# Reading a minibinder's interface with TonB

The starting design was an 85-residue minibinder that laid its first strand alongside a strand of its target, the TonB protein of Alteromonas.

Target sequence: MRKILLFASTMLVIGCSSTDKNAIAPLDLRTSEELVKDYWVLSERAYPSYPVSAAKRKLNGCVVFQYVINSEGEPQNIKTIKFLPDNTFVPEGKKALKKLRWKPSESNTSAQPVLTTVEWSFTLDDVAGTPDCKLESL

Starting binder: DEEEEDDPNDVHVELLGFEQLTKEEYEELKKEYKAKESDDGTYYYTRIKKEDGRKLYVNFVADKDEDGEPEYYIFVLRYRRRRRQ

The predicted pose of the binder on its target:
Amino acid sequence: MRKILLFASTMLVIGCSSTDKNAIAPLDLRTSEELVKDYWVLSERAYPSYPVSAAKRKLNGCVVFQYVINSEGEPQNIKTIKFLPDNTFVPEGKKALKKLRWKPSESNTSAQPVLTTVEWSFTLDDVAGTPDCKLESL
Amino acid sequence: DEEEEDDPNDVHVELLGFEQLTKEEYEELKKEYKAKESDDGTYYYTRIKKEDGRKLYVNFVADKDEDGEPEYYIFVLRYRRRRRQ
Repeated sequence: MRKILLFASTMLVIGCSSTDKNAIAPLDLRTSEELVKDYWVLSERAYPSYPVSAAKRKLNGCVVFQYVINSEGEPQNIKTIKFLPDNTFVPEGKKALKKLRWKPSESNTSAQPVLTTVEWSFTLDDVAGTPDCKLESL
Repeated sequence: DEEEEDDPNDVHVELLGFEQLTKEEYEELKKEYKAKESDDGTYYYTRIKKEDGRKLYVNFVADKDEDGEPEYYIFVLRYRRRRRQ
């Protein structure tokens, strides 16, 4: 019967089994970020631009975001965790982070989500004078 | 190990040049550089590859001043990975 065959094919539509990008708790790699590459490989690259207001002010700075690479290789749960000297660079950093995409590495057969950070620094002319938000320390 | 394959983490954005343009200069230079629209449509850019392998990005940005009047800019940017591995 054609309806039965179509129903069986429809029932085999695995769409019911997809979806649970929230189901697996992310592996927290914030203290071992060198391991992120063992789980996820960048597939779409993006970099922040320099804010016009920062360029006019001749402002150097940095931002740090925390985020999850979810099971679909997309950034999720983005949080701004640090910035210097003020929040001027945050919008450009967020825009760039939202554009990033990853594919699972060969060893990441389960598409394990990971929790990690990114620091982006901004300087005029010389990187050596750039604030280091992760090592802000002093 | 050494030079980690840079995941987007820890990129340095270096502003090498910044100049305000007239509207005419902005439109002419975008055409001359064959600048592409960014994915979010907020600026135009092109990449210049130097002979030594370095890559520079030229960004064309339209903005507004405090009175809402258009302003136009060209940026020259370099992106560097973390030095240390």

The binder's Val11, Val13 and Leu15 made backbone hydrogen bonds along TonB's Glu119 to Asp125. Their side chains, with help from the binder's fourth strand, covered TonB's Tyr47 to Lys56 stretch. All structures and binding effects here are model predictions, and experiments might show something different.

Each mutant was compared with the parent, the best design up to that point. Mutated residues always belong to the binder.

## The paired strand and its neighbors

The first mutant changed Val11 to Phe and Leu77 to Pro. The valine had rested on TonB's Tyr47, and the leucine on its Tyr50. The pair was expected to hurt binding. Phe11 also reached the target's Pro48 and Trp120 but lost the backbone bond to Glu119, while Pro77 made no lasting contact. Proline lacks the backbone NH that strands use for pairing, so either mutation could have been responsible.

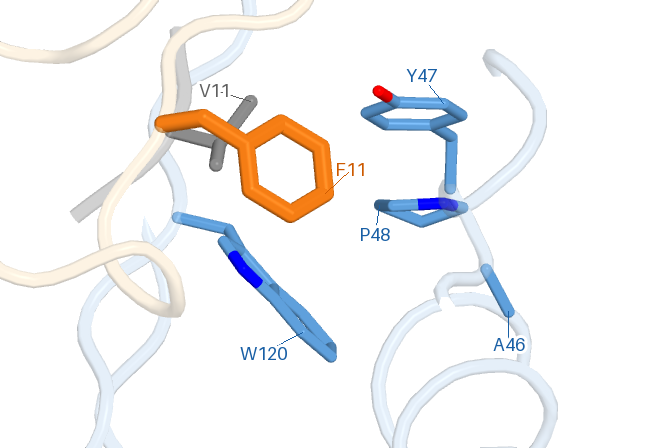
Val11 to Phe near TonB's Tyr47, Pro48 and Trp120, with the old side chain gray, the new one orange and target residues blue. Only one of the repeated predictions is pictured each time, with dashes for its possible hydrogen bonds; only those that persist from model to model count as bonds in the text.

Next, Val11 to Tyr came with Glu71 to Trp, replacing the valine against TonB's Tyr47 and a glutamate salt-bridged to its Lys56. This too was predicted to hurt. Tyr11 kept the ring contact but lost the backbone bond to the target's Glu119, and Trp71 only grazed the lysine. An aromatic at position 11 may have crowded the strand pairing, though the missing salt bridge could also have mattered.

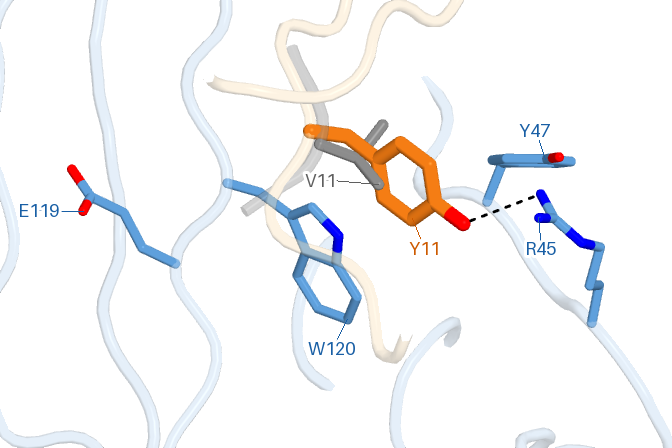
Val11 to Tyr beside TonB's Tyr47, Glu119 and Trp120.

Glu4 to Ile altered a loop residue with no regular partner, while Leu15 to Phe enlarged one nestled among TonB's Tyr50, Ala55 and Leu124. Together they hurt predicted binding. Ile4 found the target's Tyr47, and Phe15 kept the leucine's neighbors but lost its backbone bond to Asp125. The binder's Phe18 also left TonB's Ala55 and Lys56, hinting at crowding.

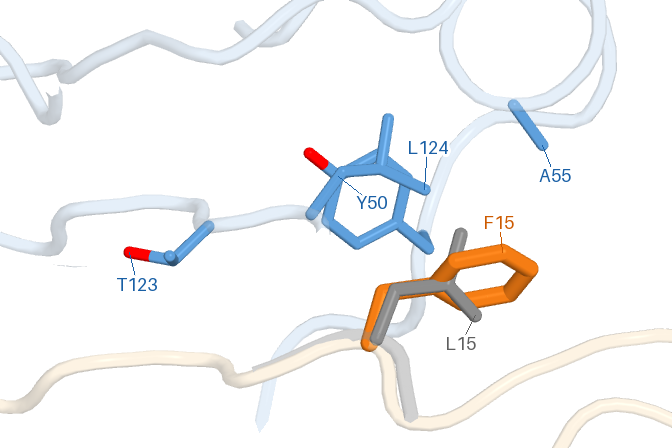
Leu15 to Phe among TonB's Tyr50, Ala55 and Leu124.

Leu15 to Trp and Leu77 to Phe enlarged two side chains that had both touched TonB's Tyr50. The mutant was expected to hurt binding badly. Trp15 held its backbone bonds but lost the target's Ala55, Phe77 made no steady contact, and the binder's Phe18 slipped off TonB's Lys56. The surface probably could not accommodate so much added bulk.

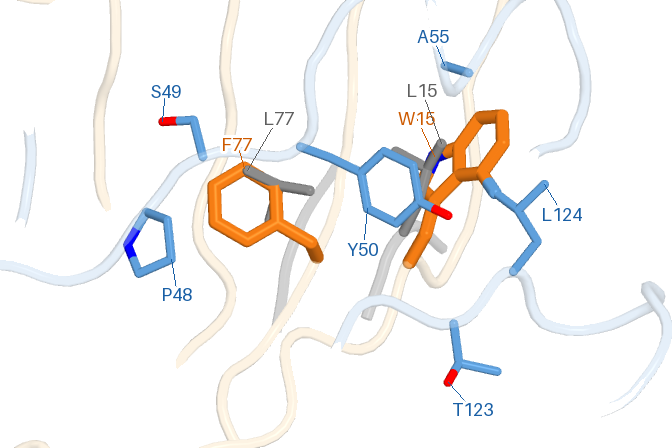
Leu15 to Trp and Leu77 to Phe around TonB's Tyr50, Ala55 and Leu124.

## Around TonB's Tyr50 and Val52

Leu16 to Phe and Asp63 to Glu changed residues that only brushed TonB's Asp125 and Val52, respectively. Predicted binding stayed about level. Glu63 settled against that valine, while Phe16 skimmed the target's Leu124. The binder's Leu15 lost its backbone bond to TonB's Asp125, suggesting that this bond was not decisive by itself.

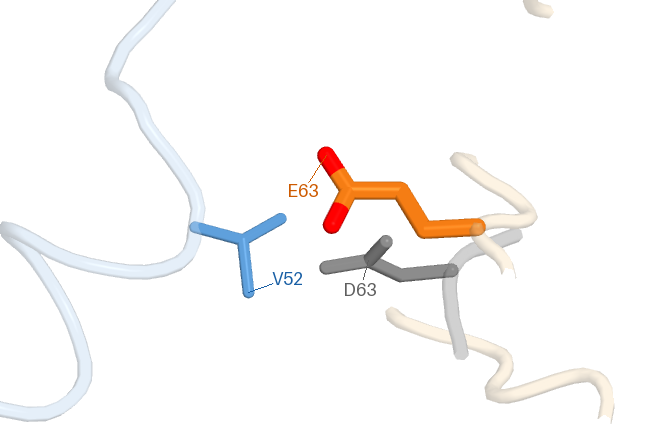
Asp63 to Glu next to TonB's Val52.

A triple mutant combined Val11 to Gly, Val13 to Phe and Thr42 to Trp. Val11 had covered TonB's Tyr47, Val13 had met its Pro48 and Phe122, and Thr42 had grazed its Lys95. The combination was expected to hurt. Phe13 spread onto the target's Tyr47 and Trp120, Gly11 kept only backbone bonds, and Trp42 stayed peripheral. The binder's Asp40 lost its salt bridge to TonB's Lys99. Glycine may have loosened the strand more than the new ring could compensate for.

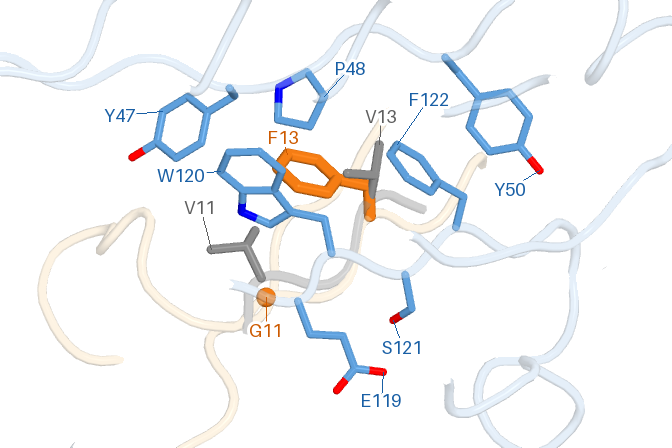
Val13 to Phe and Val11 to Gly near TonB's Tyr47, Pro48, Trp120 and Phe122.

Leu15 to Phe returned alongside Phe18 to Trp and Glu71 to Met. The leucine had sat by TonB's Tyr50, Ala55 and Leu124, the phenylalanine against its Ala55 and Lys56, and the glutamate in a salt bridge with that lysine. The prediction was that these would hurt. Both new rings kept the old neighbors, though Phe15 again lacked the backbone bond to the target's Asp125. Met71 scarcely reached TonB's Lys56, and the binder's Tyr73 lost it altogether, so a weaker hold on the lysine plausibly contributed.

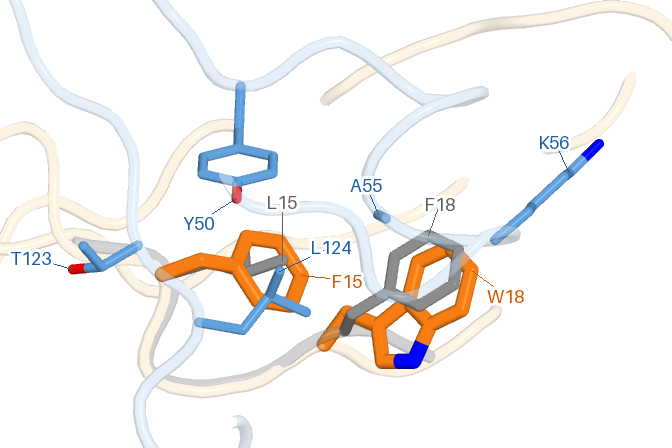
Leu15 to Phe and Phe18 to Trp by TonB's Tyr50, Ala55, Lys56 and Leu124.

Val11 to Leu and Leu15 to Ala revisited the residue on TonB's Tyr47 and the one among its Tyr50, Ala55 and Leu124. This pair was expected to help, and the mutant became the parent. Leu11 added the target's Pro48 and Trp120 while preserving the backbone pairing. Ala15 gave up TonB's Ala55 but kept its other partners, and the binder's Leu77 left TonB's Tyr50. A flexible leucine may have filled space without straining the strand, and alanine may have eased a tight spot, but neither was tested alone.

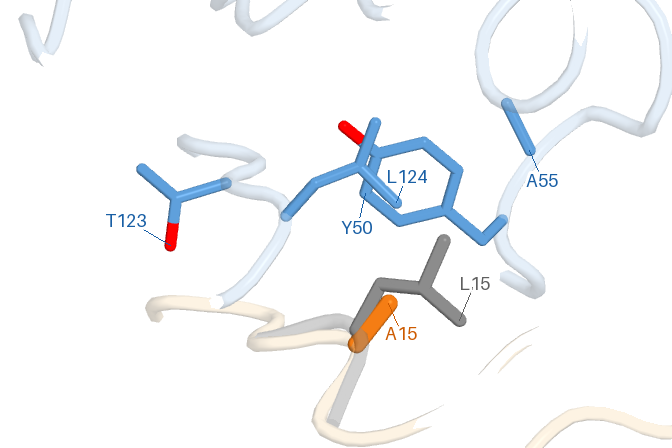
Leu15 to Ala beside TonB's Tyr50, Ala55 and Leu124.

## The middle of the interface and its flanks

In the new parent, Val13 lay against TonB's Pro48 and Phe122, and Tyr73 touched its Val52 and hydrogen-bonded to its Lys56. Changing Val13 to Asp and Tyr73 to Phe was predicted to hurt severely. Asp13 kept the backbone pairing but neither side-chain contact, and Phe73 stayed in place without the hydrogen bond. The likelier cause was the aspartate, since a charge is costly to bury among nonpolar groups.

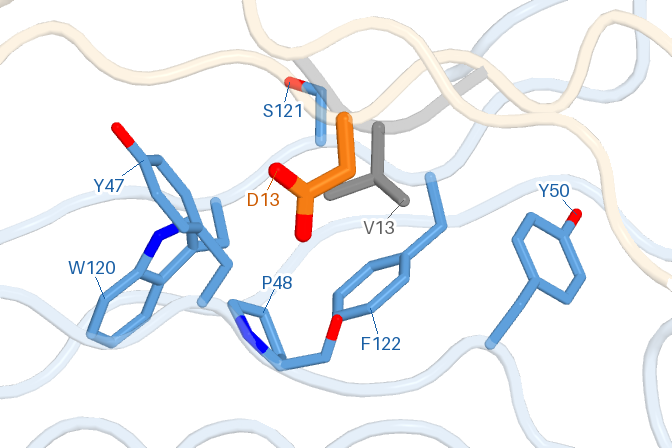
Val13 to Asp near TonB's Pro48 and Phe122.

Thr42 to Glu, Val61 to Ile and Phe75 to Trp came together. The threonine had skirted TonB's Lys95, the valine had touched its Val52, and the phenylalanine had covered its Tyr50, Val52 and Ala55. The set was expected to hurt. Glu42 gained a salt bridge to that lysine and the other two kept their partners, but the binder's Ala15 lost the target's Leu124. Extra bulk may have nudged the strand, although the contacts offered no clear explanation.

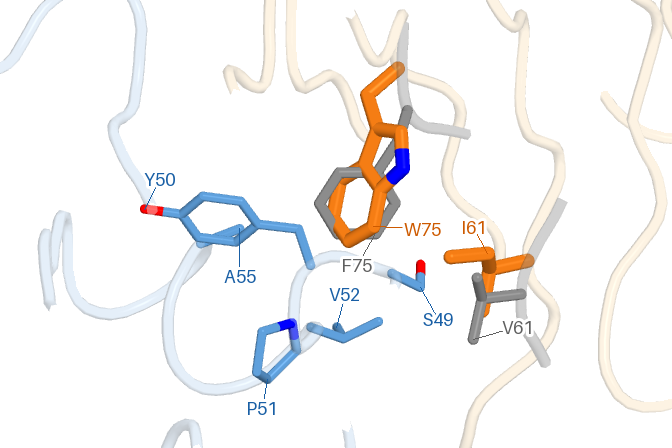
Phe75 to Trp and Val61 to Ile over TonB's Tyr50, Val52 and Ala55.

Asn9 to His replaced a residue that touched TonB's Val118 and hydrogen-bonded to its Glu33 and nearby backbone. With it came Arg84 to Trp, removing a positive charge beside the target's Lys134. Little change in binding was expected. His9 lost TonB's Glu33 and Val118 but took over the backbone pairing with Glu119 from the binder's Asp10, while Trp84 found no partner. Small gains and losses may have canceled.

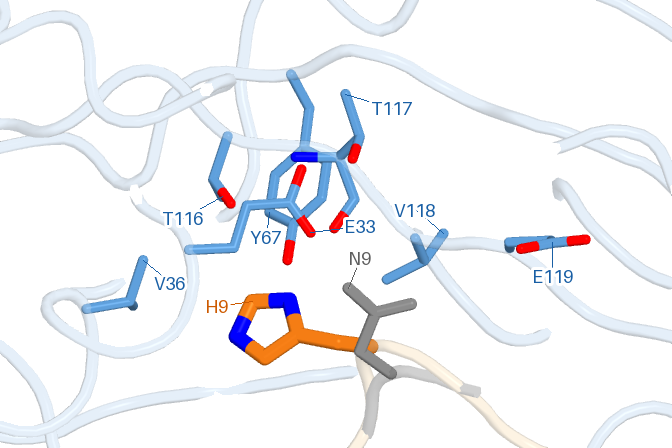
Asn9 to His near TonB's Glu33, Thr117, Val118 and Glu119.

Another mutant carried Asp10 to Ser, Leu16 to Lys and Phe18 to Val. The aspartate had paired with TonB's Glu119 through the backbone despite their like charges, the leucine had brushed its Asp125, and the phenylalanine had leaned on its Ala55 and Lys56. These changes hurt modeled binding. Lys16 formed a salt bridge with the target's Asp125, but Ser10 and Val18 made only glancing contacts, and the binder's Asn9 lost several partners. An exposed salt bridge probably could not repay the lost packing.

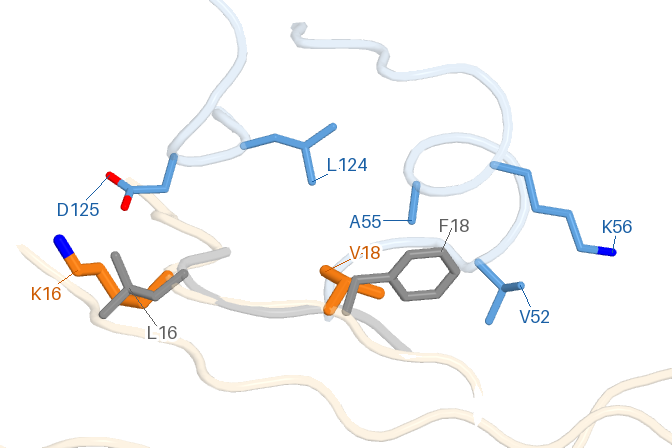
Phe18 to Val and Leu16 to Lys near TonB's Ala55, Lys56, Leu124 and Asp125.

## The loops and the fourth strand

Glu5 had no consistent partner, Pro8 touched TonB's Leu100 and bonded through its backbone to Trp120, and Glu14 sat near the target's like-charged Asp125. The mutations Glu5 to Ile, Pro8 to Met and Glu14 to His were expected to help, and all were carried forward. Ile5 lay on TonB's Tyr47 and made a backbone hydrogen bond to its Arg45. Met8 reached across the target's Leu42, Tyr47, Leu100 and Trp120, while His14 hydrogen-bonded to its Asp125. Better nonpolar coverage and relief of repulsion could both have contributed.

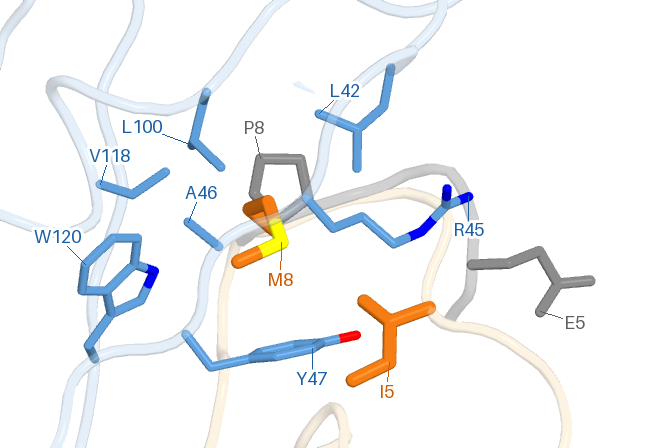
Pro8 to Met and Glu5 to Ile among TonB's Leu42, Arg45, Tyr47, Leu100 and Trp120.

From that parent came Val61 to Asp and Arg82 to Tyr. The valine had touched TonB's Val52, and the arginine had salt-bridged to its Glu119 and Asp132 and hydrogen-bonded to its Ser121. The expected effect was roughly neutral. Asp61 stayed against the target's Val52, Tyr82 disengaged, and the binder's Asp63 gained a salt bridge to TonB's Lys56. The arginine's bonds may have been worth little, or the new bridge may have offset them.

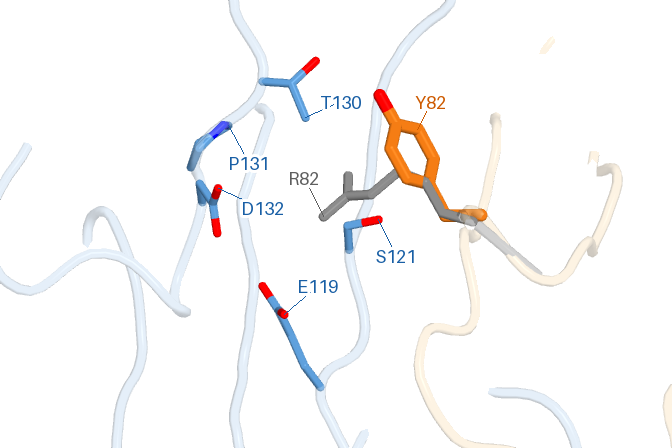
Arg82 to Tyr near TonB's Glu119, Ser121 and Asp132.

Ile5 to Thr, Val13 to Ala and Tyr79 to Val trimmed three side chains. Ile5 had engaged TonB's Arg45 and Tyr47, Val13 its Pro48 and Phe122, and Tyr79 its Tyr47 and Pro48, with a hydrogen bond to the proline's backbone. Predicted binding was hurt sharply. Thr5 only brushed the target's Arg45, Ala13 kept just its backbone bonds, and Val79 retained only TonB's Tyr47. Uncovering so much of one nonpolar patch was the likely cause.

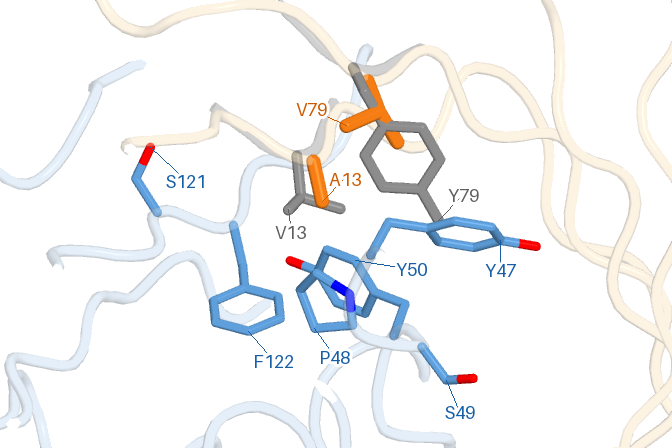
Val13 to Ala and Tyr79 to Val around TonB's Tyr47, Pro48 and Phe122.

Glu4 to Asp shortened a residue resting on TonB's Arg45, and Tyr73 to Phe again removed the hydroxyl bonded to its Lys56. The pair was expected neither to help nor to hurt appreciably. Asp4 hardly reached the arginine, while Phe73 still lay against the target's Val52 and Lys56. The hydroxyl therefore seemed dispensable, pointing to Val13 to Asp as the main problem in the earlier pairing.

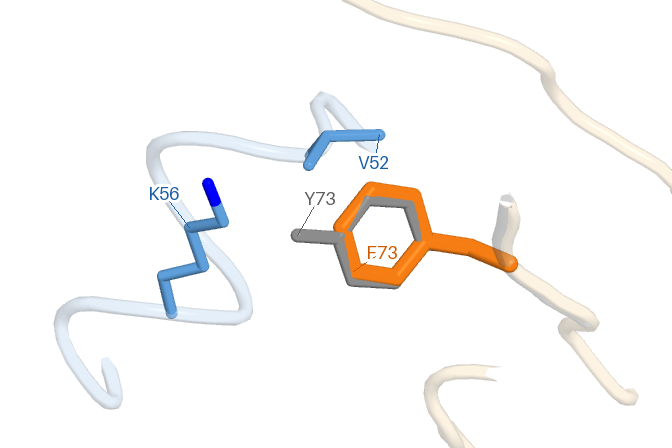
Tyr73 to Phe beside TonB's Val52 and Lys56.

## The assembled interface

The best design combined Val11 to Leu and Leu15 to Ala with Glu5 to Ile, Pro8 to Met and Glu14 to His. Its interface was modeled with confidence, and it was expected to bind far better than the starting design.

Final binder: DEEEIDDMNDLHVHALGFEQLTKEEYEELKKEYKAKESDDGTYYYTRIKKEDGRKLYVNFVADKDEDGEPEYYIFVLRYRRRRRQ

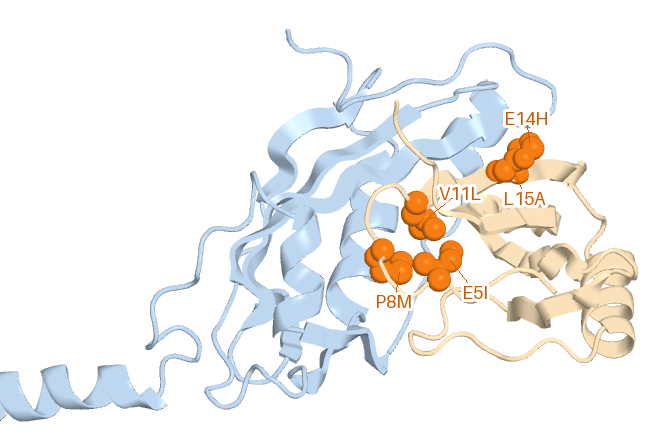
The final complex, with TonB pale blue, the binder pale orange and side chains that differ from the start as orange spheres.

The predictions favored a binder strand paired along TonB's Glu119 to Asp125, with nonpolar side chains sized to each site: leucine at 11, valine at 13 and alanine at 15. They also favored the binder's Ile5 and Met8 over the patch around TonB's Tyr47, and His14 facing its Asp125, although these arrived as a group. Mutants that replaced the binder's Phe18, Glu71, Phe75 or Tyr79 fared worse, always alongside other mutations, so the cautious choice was to keep those rings and the acid beside TonB's Lys56. The binder's Arg82, Arg84 and Tyr73 hydroxyl appeared more negotiable.

The changes to avoid, by these predictions, were aromatics at binder positions 11 and 15, glycine at 11, a charged or undersized residue at 13, and trading nonpolar packing for a salt bridge at the rim.